# Mutating a minibinder against a bacterial HD domain-containing protein

Our target is a bacterial HD domain-containing protein.

Target sequence: MKRSVFIATIIKQMADYDKGSPKHINHFLKVFSYARTIGILEGLDKKNMLILETAAVLHDIGINVSKEKYDSSAGHYQELEGPPIAKEMLKKLGASDSLIHRVCYLIGHHHTYSAIEGMDYQILVEADFLVNCDEEQMTPEQIATVRSKYFRTKTGKRLLDDLFPPEPKETDPEPTEA

Starting binder sequence: MLTAKEFQTKLDALRFDYMDKVYGPDASLSKEEIAEARKKYLKDFQELEKQYPGDFNEAALLIAEANQ

The predicted pose of the binder on its target:
């Protein structure tokens, strides 16, 4: 299966899985778009791009089951429930074991920041922040903290700055008073 | 009670232990072993969440940590 057809199929299946929830569908499409943009411009190879794009679409696949089983969408419930669902979806599409294992690993860790390893993981974290900084209505100070602590790629930092430009001071740069 | 950062650190440790065993590059657990590891992970993080009074979804934890 061509890579582009595989990704389009995953997007369609994830949208079917989230049907009735425009917030969830639009969220993963935004994360996917940012992840793809960062990955391409940071020069990721084809293998890592496939992992990244697949994980970006599927990263929140555990939300519905977490709400059903635990009356909670907390991240650790999602991380418990998401990977098995993603694994079964990917197996039916003929994905390799290595792709399935890495995508499931990323889904289970995508909000774990203490040991980010690999550019696929790093970029997924950045892409998810780009969307969540807006959707969670973070303050400029909170966005600056997230940028400093968690952004590492040039492209991710640039995209964040374009979305949330730093405010200039209220006064002109060269006050005329003496 | 744990701070957001202490909770996140402890939760990350549980996540890495479980996920590496089941989905890591050297994962070799049987179906039955995975089921048992899953039960232990669920029990351990439910016990951990009792020690944190705040909202523990990923966005809330990021916001809580950023305010520290």

The structures we discuss are predictions, and every effect on binding is a model's judgment of a predicted interface, not a measurement.

## Variant 1

We begin by mutating the binder's Tyr23 to Lys, Gln46 to Asn and Glu58 to Ile, one position in each helix. By the model, this variant is less likely to bind than the starting design, which remains our baseline. Neither can be placed reliably on the target, so we have no contacts to explain the difference.

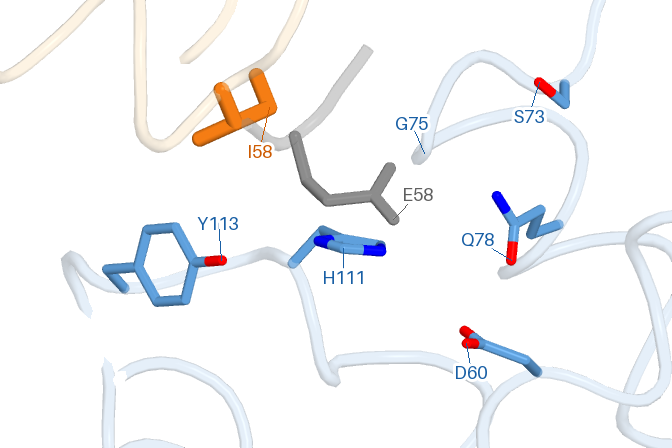
Glu58 to Ile near the target's Asp60, Gln78 and His111, with the old side chain gray, the new one orange and target residues blue. In every panel, a dashed line is a polar contact in that particular model; the description keeps to bonds found in a majority of the models.

## Variant 2

Next come Phe16 to Leu in the first helix and Arg38 to Leu in the second. Binding becomes less likely in the prediction, and we drop both. The binder gives up an aromatic ring and a positive charge, but its position is still uncertain and we cannot say which matters.

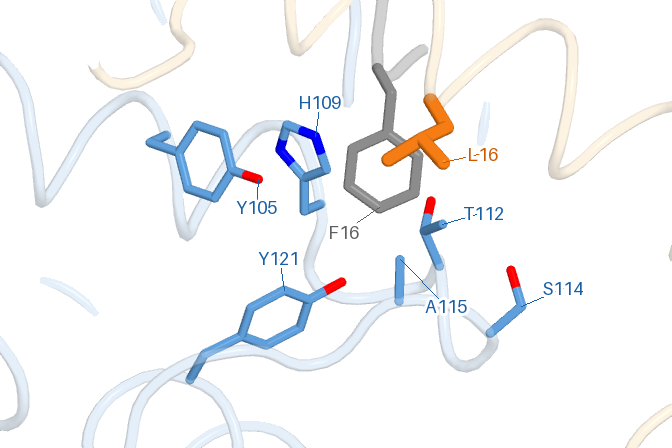
Phe16 to Leu near the target's His109, Thr112, Ala115 and Tyr121.

## Variant 3

With Asn57 to Thr in a loop and Asn67 to Gly at the end of the third helix, the model finds binding about as likely as before. Removing these amides brings no settled interface, and the baseline stays.

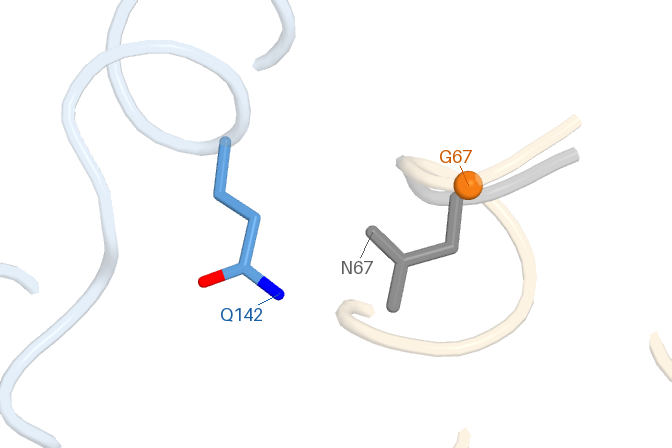
Asn67 to Gly near the target's Gln142.

## Variant 4

Now we trim two neighbors in the first helix, Leu11 to Ala and Asp12 to Ala. The predicted chance of binding hardly moves, so neither is kept. With the binder's placement unresolved, this says little about what those side chains could do in a formed interface.

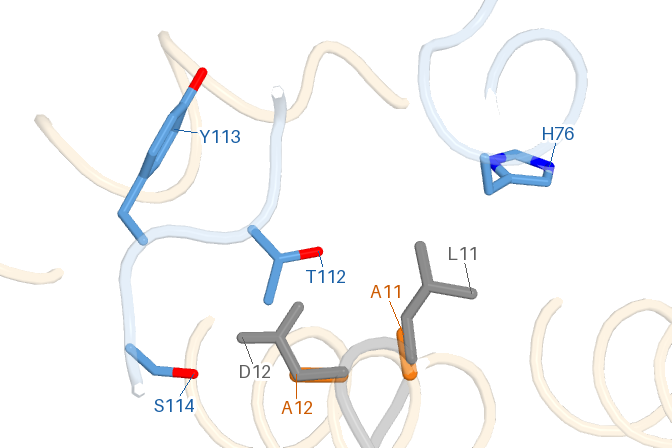
Leu11 to Ala and Asp12 to Ala near the target's His76, Thr112 and Tyr113.

## Variant 5

Leu62 to Ile, in the third helix, leaves the binder about equally likely to bind, by the model. The side chain stays hydrophobic and only moves its branch point. There is still no dependable complex, and we keep Leu62.

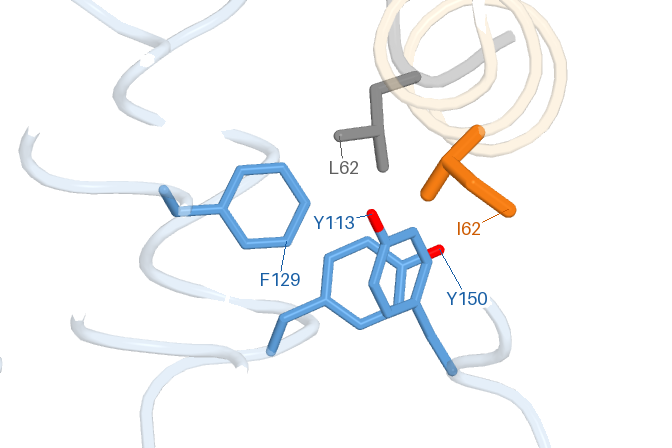
Leu62 to Ile near the target's Tyr113, Phe129 and Tyr150.

## Variant 6

Here we try Gln46 to Arg and Asn57 to Phe, and the model considers the result less likely to bind. Both side chains grow, one gaining a charge and the other a ring, but we have no trustworthy contacts to interpret. We stay with the starting design.

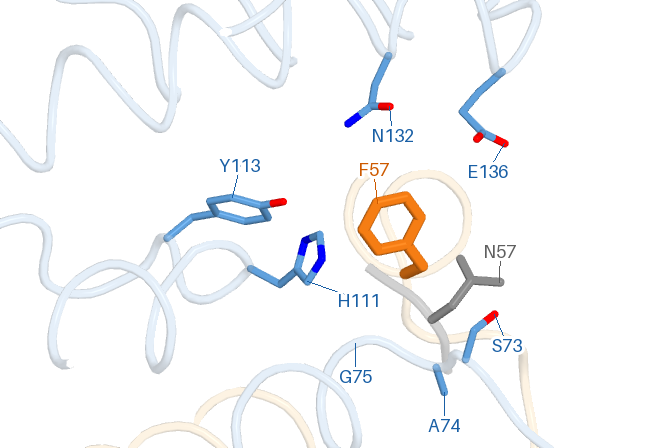
Asn57 to Phe near the target's Ala74, His111 and Asn132.

## Variant 7

We turn to Glu58 to Asn, on its own. By the model, the binder is now much more likely to bind, and this becomes the baseline.

For the first time we have a confident complex. Asn58, early in the third helix, hydrogen bonds to the target's His111 and rests against it. Why might so small a mutation matter? A short, neutral amide can both donate and accept hydrogen bonds, and it may fit where a longer, negatively charged glutamate does not. That is an inference, since we have no reliable view of Glu58 at the interface.

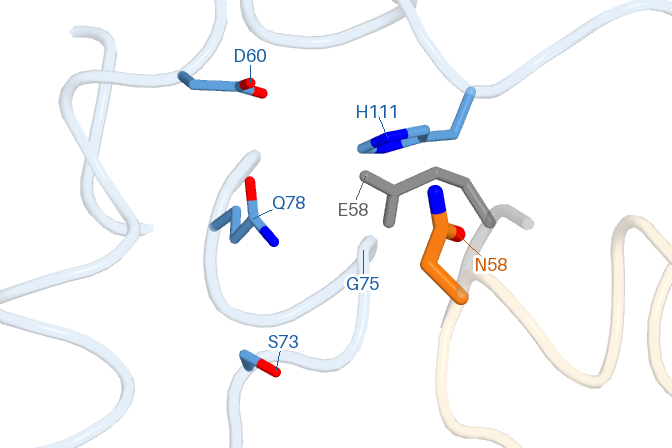
Glu58 to Asn near the target's Asp60, Gln78 and His111.

## Variant 8

On that background we make Leu11 to Phe, Phe16 to Asn and Arg38 to Tyr. Predicted binding becomes far less likely, and we discard all three.

Look at what the old residues do. Leu11 leans on the target's His76, and Phe16 lies against its His109, Thr112 and Ala115. Arg38 forms a salt bridge with the target's Glu81 and hydrogen bonds to its Leu80 backbone. After the mutations, the model can no longer place the binder with confidence. Any of these disruptions could be responsible.

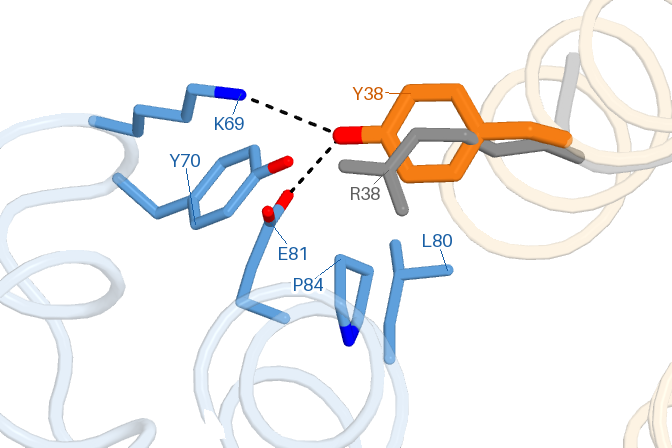
Arg38 to Tyr near the target's Lys69, Leu80 and Glu81.

## Variant 9

The next pair is Phe16 to Tyr and Asn58 to His. The model rates this variant more likely to bind, and we carry both forward.

Tyr16 keeps the old ring's contacts, and its hydroxyl adds hydrogen bonds to the target's Tyr121 and Ala115 backbone. His58 engages the target's His111 just as asparagine does. Nearby, the binder's Arg15 shifts its packing from the target's Glu79 and His111 to Thr112. The added hydroxyl is a plausible source of the gain, though this variant alone cannot separate the two mutations.

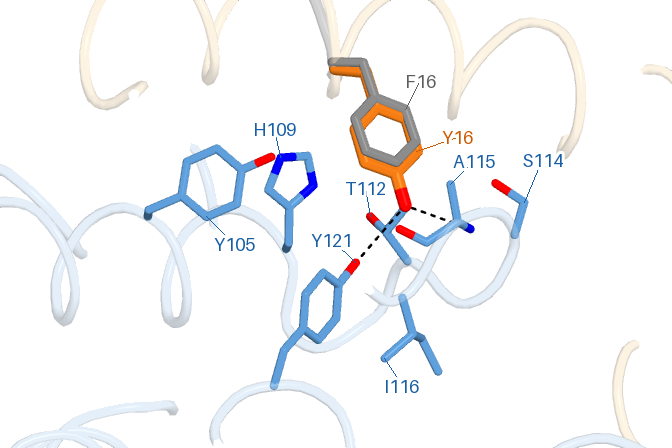
Phe16 to Tyr near the target's His109, Thr112, Ala115 and Tyr121.

## Variant 10

We combine Arg38 to Tyr, Phe56 to His and His58 to Ser. This binder is less likely to bind, according to the model, so the baseline holds.

Tyr38 hydrogen bonds to the target's Lys69, Tyr70 and Glu81. It removes a positive charge close to that lysine, but gives up the salt bridge. In the loop, Phe56 sits against the target's His76, whereas His56 only grazes it. Ser58 still touches the target's His111 but loses the hydrogen bond. The losses seem to outweigh the new bonds, though we cannot single one out.

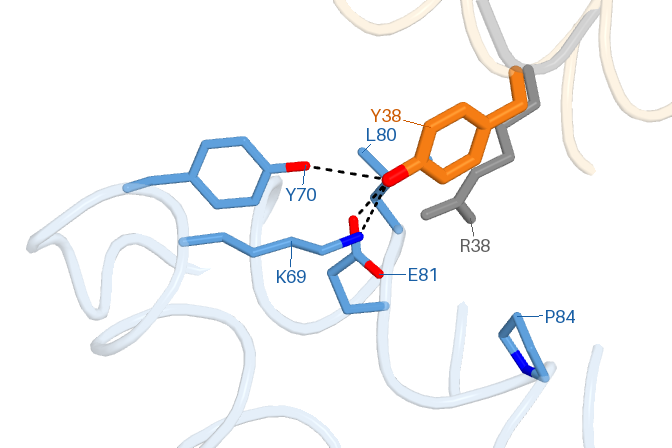
Arg38 to Tyr near the target's Lys69, Tyr70, Leu80 and Glu81.

## Variant 11

What about Glu49 to Lys, in the second helix? The model makes binding much less likely, and we keep the glutamate.

Glu49 hydrogen bonds to the target's His76 and Tyr77 and lies against the tyrosine. Lys49 loses those bonds and just brushes Tyr77. A carboxylate accepts hydrogen bonds while a charged lysine only donates them, so this patch probably wants an acceptor.

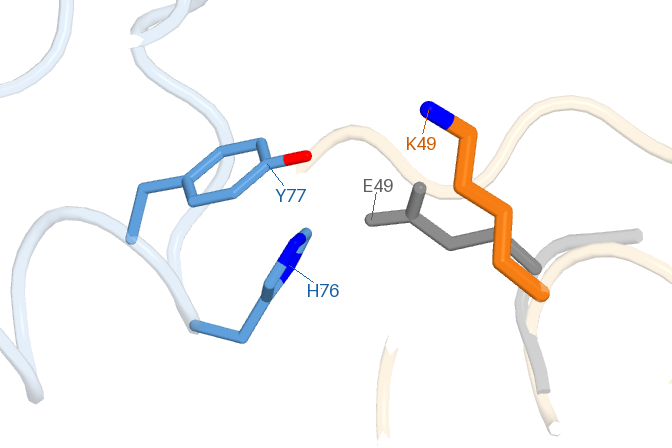
Glu49 to Lys near the target's His76 and Tyr77.

## Variant 12

Now we take His58 to Asn, leaving Tyr16 in place. The predicted likelihood of binding is essentially unchanged, and the baseline retains His58.

Either residue hydrogen bonds to the target's His111 and nestles against it, so they appear interchangeable here. That also points to Tyr16 as the main source of the gain in variant 9.

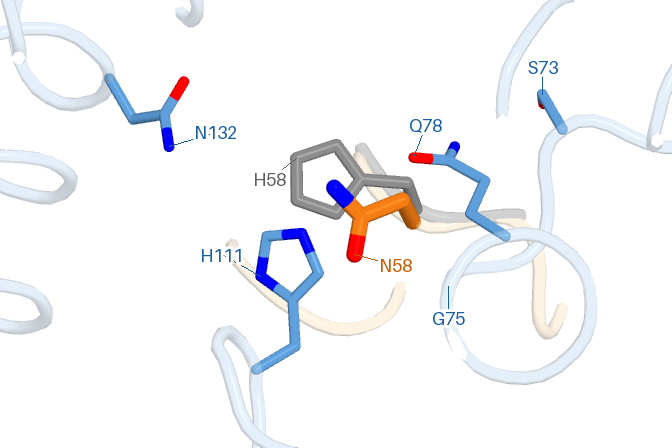
His58 to Asn near the target's Gln78, His111 and Asn132.

## Variant 13

We try Tyr16 to Arg, Met19 to Ile and His58 to Asn together. Binding is more likely, by the model, and all three enter the baseline.

Arg16 keeps the hydrogen bonds to the target's Tyr121 and Ala115 backbone, and adds others to its Tyr105, His109 and Ser114 backbone. A long side chain with a fan of donors seems well suited to this polar patch. Ile19 covers the target's Tyr105, Gly108 and His109, as methionine does, but no longer reaches Glu79. The binder's Arg15 settles back against that glutamate and the target's His111.

Asn58 keeps its usual contacts and makes little difference alone. The gain therefore probably comes from position 16, position 19 or both.

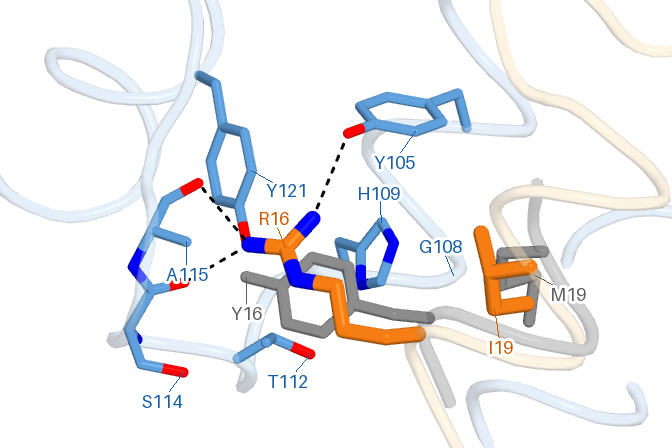
Tyr16 to Arg and Met19 to Ile near the target's Tyr105, His109, Ala115 and Tyr121.

## Variant 14

Next are Arg15 to Tyr, Ile19 to Ser and Phe45 to Arg. The model judges this variant far less likely to bind, and none is retained.

In the baseline, Arg15 forms a salt bridge with the target's Glu79, Ile19 supplies hydrophobic packing, and Phe45 lies across the target's His76, Tyr77 and Leu80. We have removed a charge pair and put polar side chains at two hydrophobic contacts. The predicted complex becomes unreliable, and we cannot divide the blame.

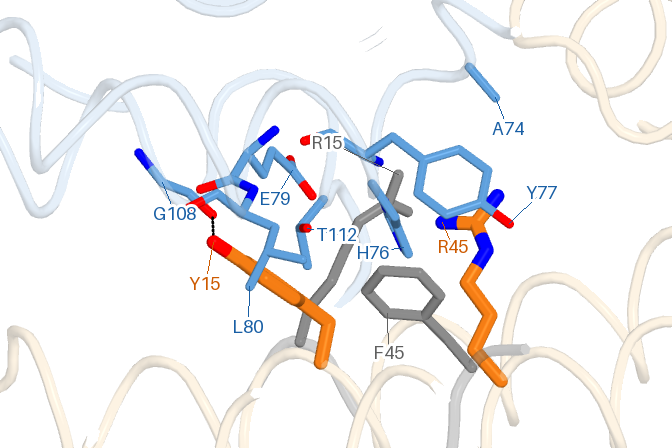
Arg15 to Tyr and Phe45 to Arg near the target's His76, Tyr77, Glu79 and Leu80.

## Variant 15

Asp12 to Asn, in the first helix, makes the binder much less likely to bind in the prediction. We keep Asp12.

Both side chains touch the target's Thr112, so the local contact does not explain the drop. Elsewhere, the binder's Arg16 and Gln46 lose hydrogen bonds to the target's His109 and Tyr77, and its Glu65 loses a salt bridge to the target's Lys149. Perhaps the negative charge helps position Arg16, one helical turn away, but that is conjecture.

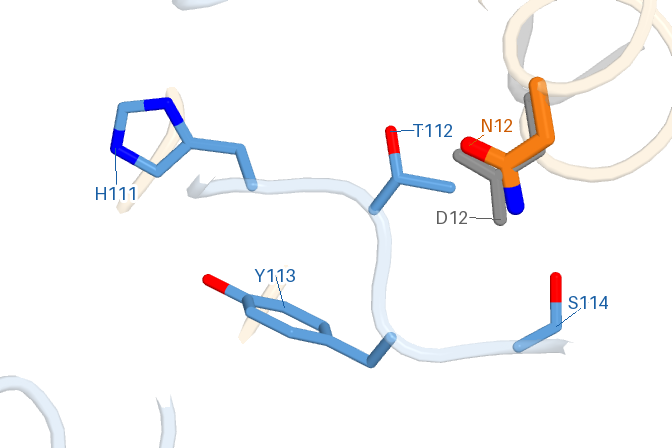
Asp12 to Asn near the target's His111, Thr112 and Tyr113.

## Variant 16

With Arg15 to Met alone, the modelled chance of binding falls sharply. Arg15 stays.

Methionine still touches the target's Glu79 and also meets its His76. But it cannot replace arginine's salt bridge to Glu79 or its hydrogen bond to the target's His111 backbone. The neighboring Arg16 loses some hydrogen bonds too. A long side chain appears insufficient without the charged tip, which also fits the result with tyrosine in variant 14.

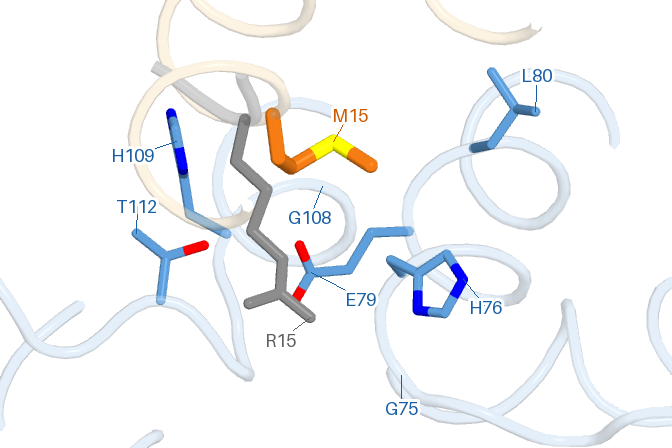
Arg15 to Met near the target's His76, Glu79 and Thr112.

## Variant 17

We test Gln46 to Asp in the second helix. By the model, this variant is far less likely to bind, and we keep the glutamine.

Gln46 hydrogen bonds to the target's Tyr77, while Asp46 makes no lasting contact. Along the same helix, Glu49 loses its bond to the target's His76, and Arg38 and Phe45 lose contacts with its Leu80. Aspartate may be too short, or its charge may be unwelcome beside the binder's Glu49. Asparagine and arginine also appear here in poorer variants, though with other mutations and no clear interface.

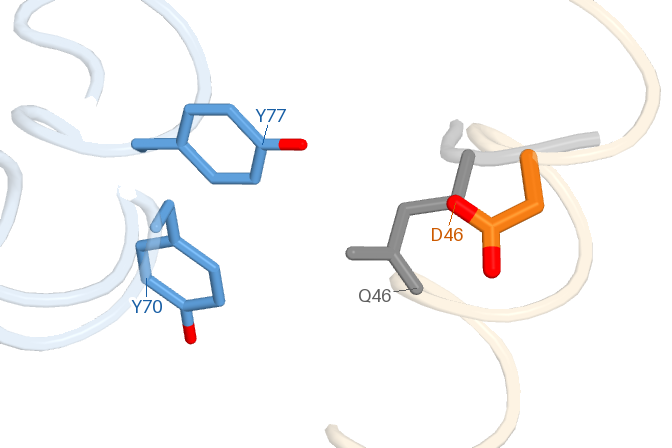
Gln46 to Asp near the target's Tyr70 and Tyr77.

## What the predictions favor

The best design overall is variant 13, which the model finds far more likely to bind than the start. Its net mutations are Phe16 to Arg, Met19 to Ile and Glu58 to Asn.

Final binder sequence: MLTAKEFQTKLDALRRDYIDKVYGPDASLSKEEIAEARKKYLKDFQELEKQYPGDFNNAALLIAEANQ

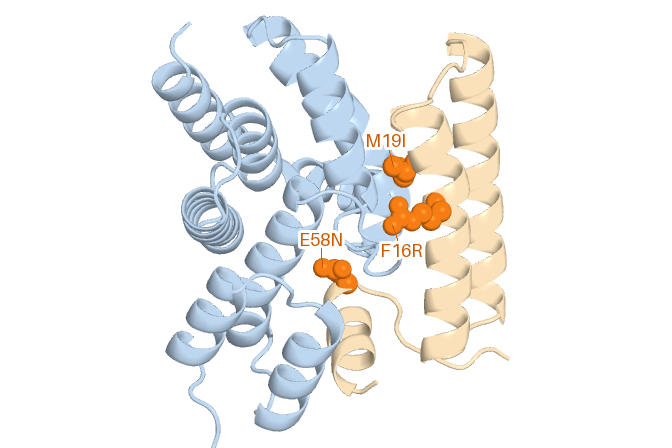
The final complex, with the target pale blue, the binder pale orange and side chains that differ from the start as orange spheres.

So what does this target want? On the binder's first helix, the predictions favor a positive charge at 15 for the target's Glu79, and an acidic residue at 12. Position 16 suits a large hydrogen bond donor, arginine or tyrosine, reaching the target's Tyr121 and Ala115 backbone. Hydrophobic Ile19 and aromatic Tyr23 cover the surface around the target's Tyr105.

On the second helix, they favor Gln46 and Glu49 as hydrogen bond partners for the target's Tyr77, with Glu49 also engaging its His76. Phe45 packing and the Arg38 salt bridge support this face, though neither is tested alone.

On the third helix, they favor asparagine or histidine at 58, bonded to the target's His111. Farther along, Leu62 provides hydrophobic contact and Glu65 pairs with the target's Lys149.

The model argues for avoiding glutamate at 58, lysine at 49 and aspartate at 46, and for leaving the charges at 12 and 15 intact.